# Interface swaps in a minibinder against a Spirochaetota peptidase M15A C-terminal domain-containing protein

Target sequence: MYIITKEEFELNVDSKYFGFDEVKCKNCCNMFWLTEKSKAFLKILNHFRKSVVKKPVRLTNLYRCPSKNQKIGGSKDSAHLEAIAVDMFCDDLSVDELYRKALKSSLFSGLGVYEEGFIHADIKNRNIFWCSTKKHGVEYFKTGEEALKRFLSEREGK

Starting binder, 91 residues: MRYRLTVRIRRKEFLEAFIAAFRREFPDGPSLKAEPADPDDDDDDDGTALMIIDVEEDDELDAQEFAFEIIKLLQKESPDAILSVEIVRID

Structure prediction before any mutation:
Amino acid sequence: MYIITKEEFELNVDSKYFGFDEVKCKNCCNMFWLTEKSKAFLKILNHFRKSVVKKPVRLTNLYRCPSKNQKIGGSKDSAHLEAIAVDMFCDDLSVDELYRKALKSSLFSGLGVYEEGFIHADIKNRNIFWCSTKKHGVEYFKTGEEALKRFLSEREGK
Amino acid sequence: MRYRLTVRIRRKEFLEAFIAAFRREFPDGPSLKAEPADPDDDDDDDGTALMIIDVEEDDELDAQEFAFEIIKLLQKESPDAILSVEIVRID
Repeated sequence: MYIITKEEFELNVDSKYFGFDEVKCKNCCNMFWLTEKSKAFLKILNHFRKSVVKKPVRLTNLYRCPSKNQKIGGSKDSAHLEAIAVDMFCDDLSVDELYRKALKSSLFSGLGVYEEGFIHADIKNRNIFWCSTKKHGVEYFKTGEEALKRFLSEREGK
Repeated sequence: MRYRLTVRIRRKEFLEAFIAAFRREFPDGPSLKAEPADPDDDDDDDGTALMIIDVEEDDELDAQEFAFEIIKLLQKESPDAILSVEIVRID
């Protein structure tokens, strides 16, 4: 397990679509958490961008160090602490279209769709699906299809 | 559980200040070993150095938290001197 800087990331990590400045713990330590699992996650994410979305994908965050995670009220078991989760959006897709692509890809074991206009995707191996709305907060479902159906119905006022 | 933290330092000139800062913050704390990355180094490749700290922590998250406390402490002495921290369970 390694805590690494930009220089070490560029020497040791092959990531075509997402560089250090996109995956680091932003506005905090500015470092990345490198493990076999976080390397695998970056490969999965690059594949998702290249072959599934096929359009630019923007990351709001990926790695959160313990200090950052605590500061923003994140869970102690957050997949972002392991650098195996990402919050992302695509300018060319609605949030529900991006969520549907992520769901159908079968690449991720944790998927959440947010009214704020991003999705959360992780590989923490829990097979959990949720939506997050201002009215109800986070609601969990057995399937991503159910989470997305709930999300869309709330946005239409029923 | 026992964890070994290996702090890779950009240049060995930073070692003395880093050792002093660590001993001030942790006077009765974990063992510290410090060395040039290559002891036979005659100002060769990179002039890097290692600080090796063995610590007892409950899990990987606590080891990660302690590693960031070390990083924060040493960055006060020299902001860009740390290249990486390796964390290995050794028990």

The site on this M15A domain-containing protein had two parts. Binder strand 4 paired with the target's N-terminal segment through backbone hydrogen bonds to M1, I3 and T5. Binder helix 2 covered a largely nonpolar target surface that included I3, C29, M31, W33, Y63, C65 and P66. Every structure and binding outcome here was computed rather than measured. Each mutant was built on and compared with the baseline, the best design up to that point.

## E60K + F68W + I82P + E86Q

Binder E60 touched target M1, F68 lay among target I3, C29, M31, Y63, C65 and P66, I82 grazed target T5, and E86 hydrogen-bonded to target Y2. The mutant was predicted to bind far worse. It could not be placed reliably, so neither the bulkier ring nor any other swap could be singled out.

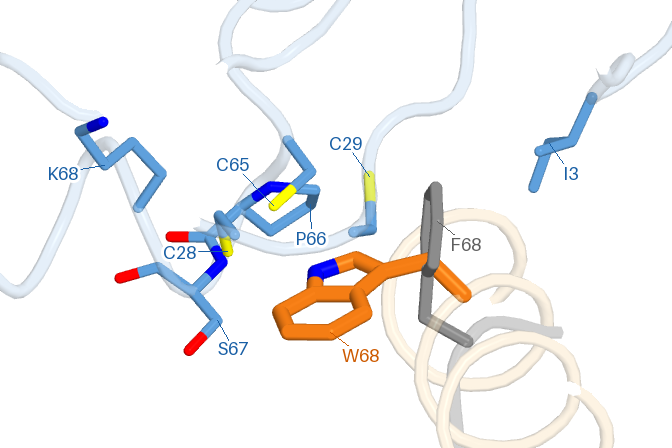
F68W, with the old side chain gray and the new one orange, beside target residues in blue, including I3, C29, C65 and P66. These views use one predicted model apiece and draw its polar contacts as dashes; a bond that most other predictions lack is treated as absent in the text.

## Q64E + F68M + S84Y + I87L

Alongside F68, binder Q64 contacted target W33 and P66 and hydrogen-bonded to target Y63. Binder S84 brushed target I3, I4 and E8, while I87 rested on target M1 and W33. This set ranked far worse and gave no dependable pose. A new charge beside nonpolar target residues may have contributed.

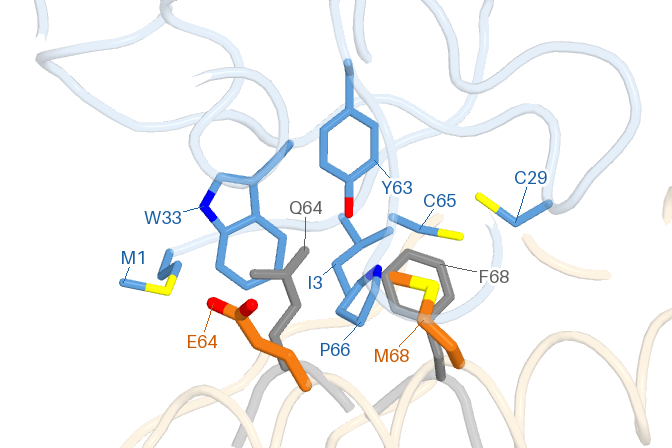
F68M and Q64E near target W33, Y63, C65 and P66.

## F68S + I71W + I87M

These swaps replaced binder F68, I87 and I71, the last of which lay against target I3 and M31. Predicted binding was far worse, and the placement was uncertain. Serine could have left a cavity while tryptophan crowded the surface one helical turn away.

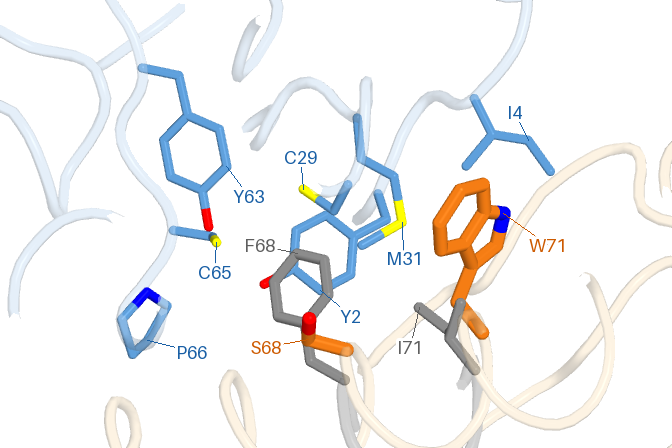
F68S and I71W near target C29, M31, Y63 and P66.

## I71Y + L83Q + V85I

Binder I71 bridged target I3 and M31, while the backbones of L83 and V85 paired with target T5 and I3, respectively. The mutant ranked far worse. Binder Y71 kept only target M31, Q83 traded target T5 for a hydrogen bond to E8, and I85 added packing against target I3. New hydrogen bonds from helix 2 apparently did not offset the lost contacts.

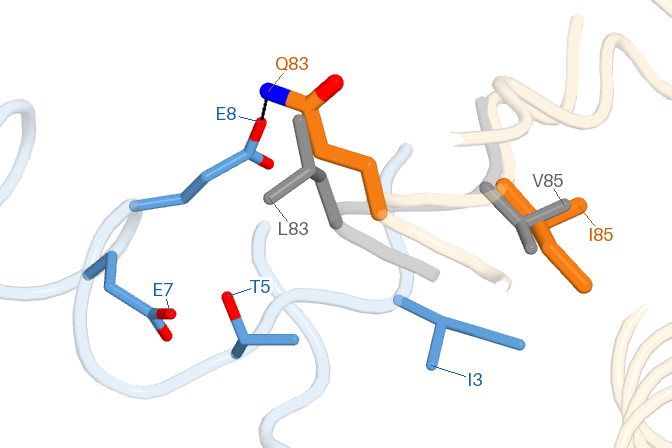
L83Q and V85I beside target I3, T5, E7 and E8.

## R10L + E65V + E86D

Binder R10 formed a salt bridge with target E7, E65 touched target P66, and E86 bonded to target Y2. Together the swaps were predicted to bind far worse. Binder V65 still met the proline, but L10 made no lasting contact, and the shorter D86 touched the tyrosine without a hydrogen bond. Losing two polar links at once was a plausible cause.

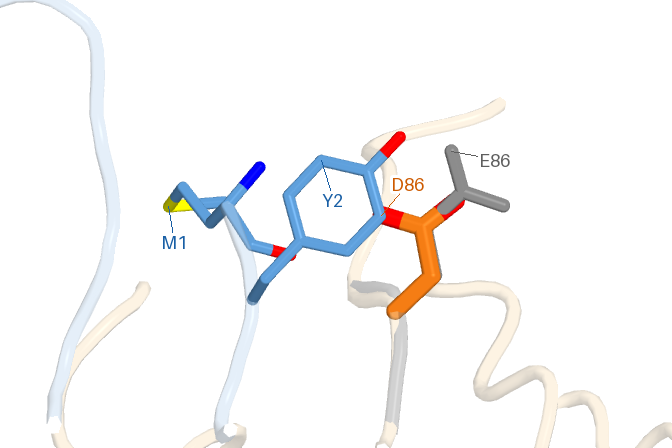
E86D beside target M1 and Y2.

## F68W + L83I + E86N

Binder F68 occupied the middle of the nonpolar surface, L83 paired with target T5, and E86 engaged target Y2. The result ranked far below the baseline. Binder W68 kept the old ring's neighbors and added a hydrogen bond to target Y63. However, I83 lost backbone pairing with target T5, and the hydrogen bond from N86 went to the target M1 backbone instead of Y2. Disturbance along the strand may have outweighed the gain.

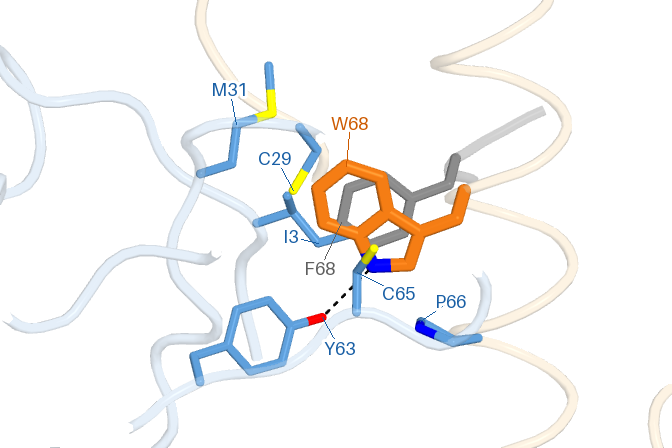
F68W among target I3, C29, M31, Y63, C65 and P66.

## Q64L + F68N + S84P

Binder Q64 and F68 both contacted target Y63 and P66, and S84 lightly touched the target's N-terminal strand. This mutant was predicted to bind far worse, and no clear binding mode emerged. Leucine cannot make a side-chain hydrogen bond, and proline may have distorted strand 4.

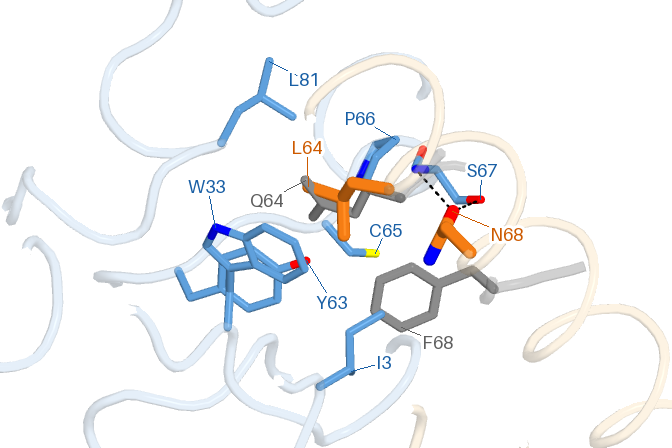
F68N and Q64L near target W33, Y63, C65 and P66.

## E60D + Q64N + F68H

Along helix 2, binder E60 met target M1, Q64 met target W33, Y63 and P66, and F68 covered the central surface. The mutant ranked better and became the baseline, with all three swaps carried forward.

Binder D60 still touched target M1, and N64 kept target W33 and the hydrogen bond to Y63. Binder H68 gave up target C29 and M31 but also hydrogen-bonded to Y63. Elsewhere, binder L61 reached target W33, Q75 bonded to the target C29 backbone, and I87 shifted from target W33 to I3. A compact ring that both packs and hydrogen-bonds may suit this site, although histidine was not tested alone.

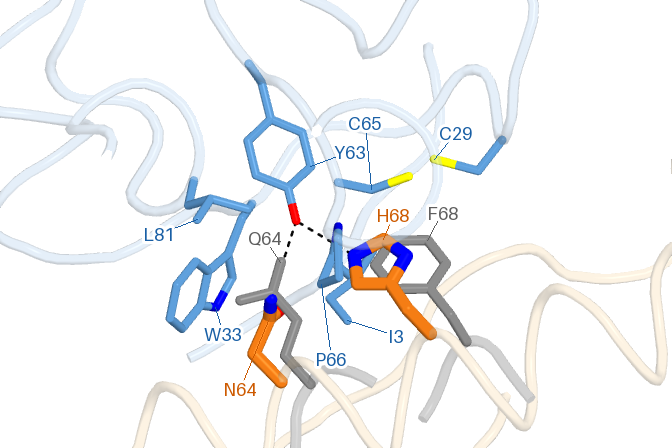
F68H and Q64N near target I3, W33, Y63 and P66.

## Y3F + R10E + Q75I + V85T

Binder Y3 grazed target M1, R10 paired with target E7, and Q75 and V85 bonded to the target backbone at C29 and I3. The combination ranked far worse, with no trustworthy pose. Glutamate might have repelled target E7, and isoleucine could not supply glutamine's side-chain hydrogen bond.

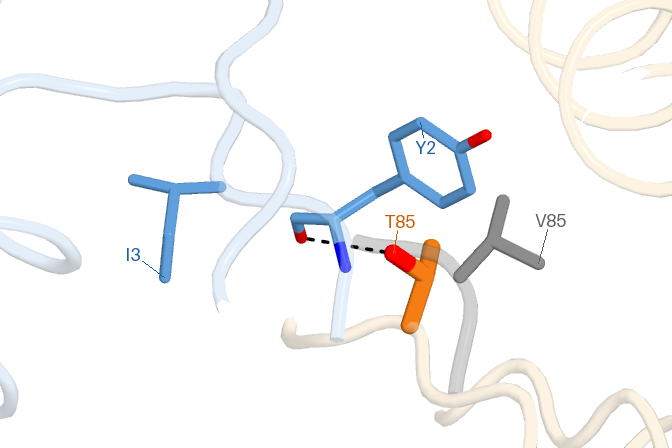
V85T beside target Y2 and I3.

## R10K + L61M + L83E

In the baseline, binder R10, L61 and L83 contacted target E7, W33 and T5, respectively. Predicted binding was essentially unchanged, and the swaps were not kept. Binder K10 lost the salt bridge, and E83 lost backbone pairing while approaching the like-charged target E8. Binder M61 spread across target W33, L81 and E82, which may have compensated.

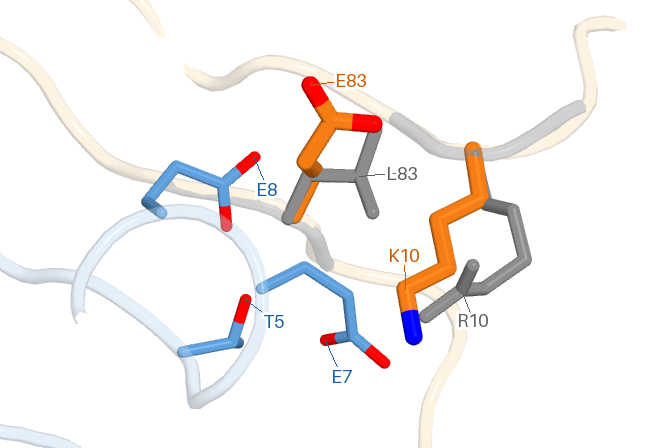
L83E and R10K beside target T5, E7 and E8.

## R10L + I71V + K72M

Binder R10 held target E7, I71 covered target I3 and M31, and K72 skimmed target S67. The mutant was predicted to bind far worse. Its position was unresolved, but removing the salt bridge while trimming a packed side chain was a possible explanation.

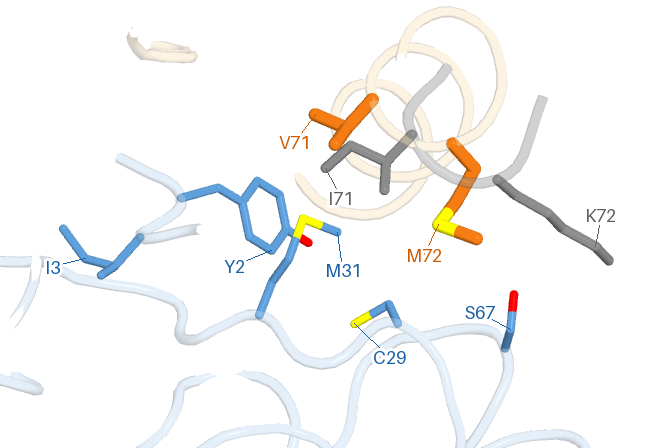
I71V and K72M near target I3, M31 and S67.

## L61N + I71F + E86M + I87V

Binder L61 lay on target W33, I71 on target I3 and M31, E86 on target Y2, and I87 on target M1 and I3. These swaps ranked far worse and yielded no reliable complex. Reshaping three nonpolar contacts together may have spoiled the fit.

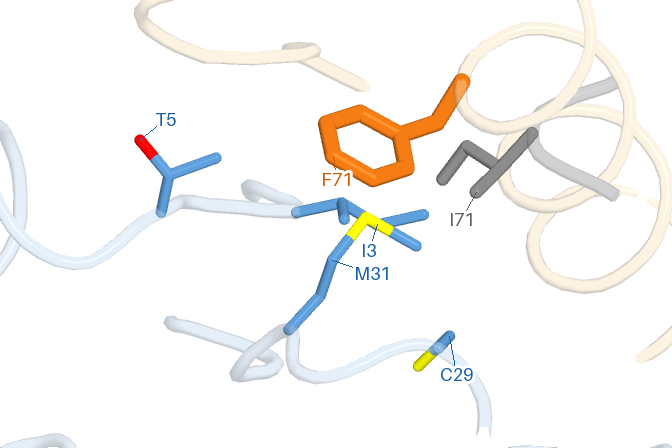
I71F near target I3, T5, C29 and M31.

## E65P + E86K + I87V

Binder E65 touched target P66, while E86 and I87 engaged the target's first three residues. The mutant ranked far worse. Binder P65 retained its contact, K86 lost the hydrogen bond to target Y2, and V87 kept its backbone bond but no longer packed against target M1 or I3. These losses, or proline straining helix 2, could account for the drop.

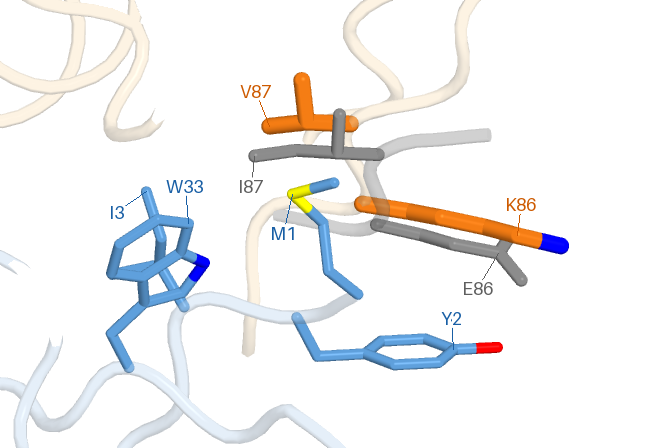
I87V and E86K beside target M1, Y2, I3 and W33.

## Y3T + D60G + E86R

Binder D60 and, marginally, Y3 touched target M1, and E86 bonded to target Y2. Far worse binding was predicted. Binder R86 preserved the tyrosine contacts, but T3 and G60 had no stable partners. Binder L61 also lost target W33, while N64 lost its bond and H68 its packing to target Y63. Flexible glycine may have loosened the helix.

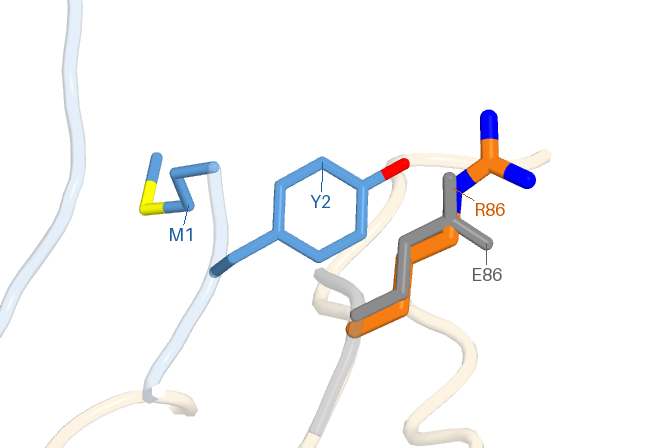
E86R beside target M1 and Y2.

## A37G + D41P + E65A + L83I

Binder A37 and D41 had no persistent target contact, E65 touched target P66, and L83 paired with target T5. This mutant was predicted to bind better, and all four swaps entered the baseline.

Binder A65 still met target P66, I83 kept its bonds to target T5 while packing against E8, and L61 gained target E82. The strand preference of isoleucine may have helped, but L83I had also appeared in a much poorer mutant, and the swaps outside the interface could have mattered.

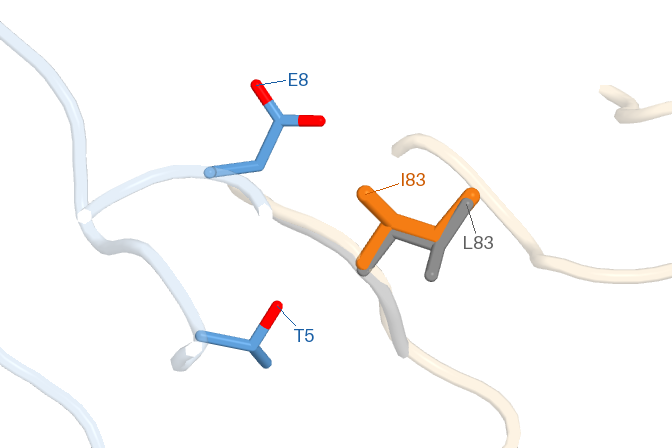
L83I beside target T5 and E8.

## Y3V + D60N + S84P

Binder Y3 brushed target M1, D60 lay against target M1 and W33, and S84 touched target I4. The mutant ranked far worse and could not be positioned with confidence. Proline within the pairing strand was again a suspect, though it was never isolated.

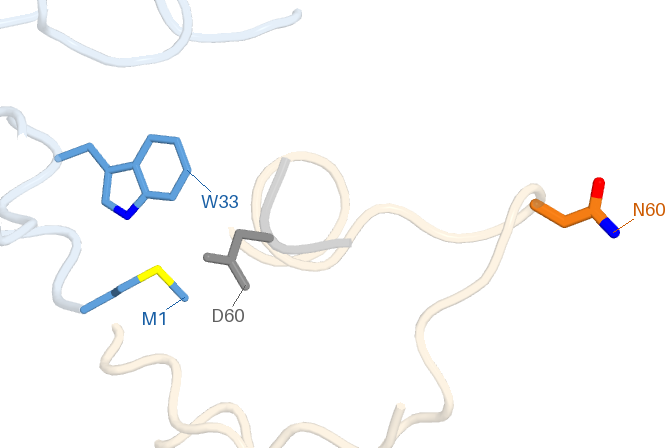
D60N, laid onto the earlier design's pose, beside target M1 and W33.

## E60D + Q64N + F68H + A37G + D41P + E65A + L83I

The best design carried these seven swaps and ranked better than the start, with a confidently predicted interface.

Final sequence: MRYRLTVRIRRKEFLEAFIAAFRREFPDGPSLKAEPGDPDPDDDDDGTALMIIDVEEDDDLDANAFAHEIIKLLQKESPDAIISVEIVRID

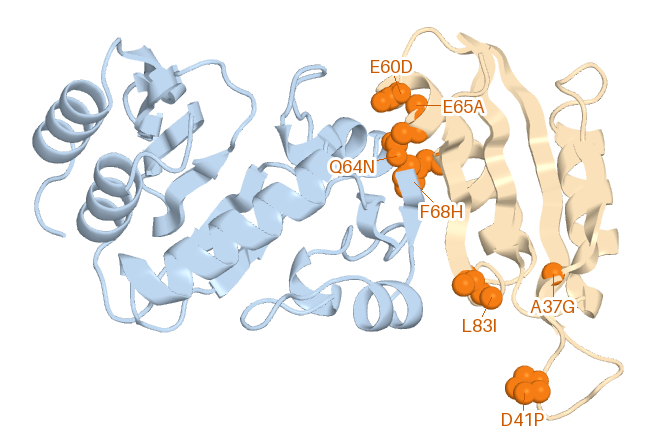
The final complex, with the target pale blue, the binder pale orange and the side chains that differ from the start as orange spheres.

## What the target wanted from a binder

The predictions favored a binder strand paired with target M1, I3 and T5, carrying branched nonpolar I83, V85 and I87, with E86 hydrogen-bonding to target Y2. On the helix, they favored compact polar N64 and H68 bonding to target Y63, nonpolar L61 over target W33, and I71 over target I3 and M31. Acidic D60, small A65, the Q75 bond to the target backbone and the R10 salt bridge completed the binder's face.

The predictions disfavored every mutant that replaced binder I71, V85, E86 or I87, removed the acid at 60, put proline at 65 or 84, or used anything but phenylalanine or histidine at 68. Because swaps always came in groups, these cautions were inferred from combinations rather than established for single residues.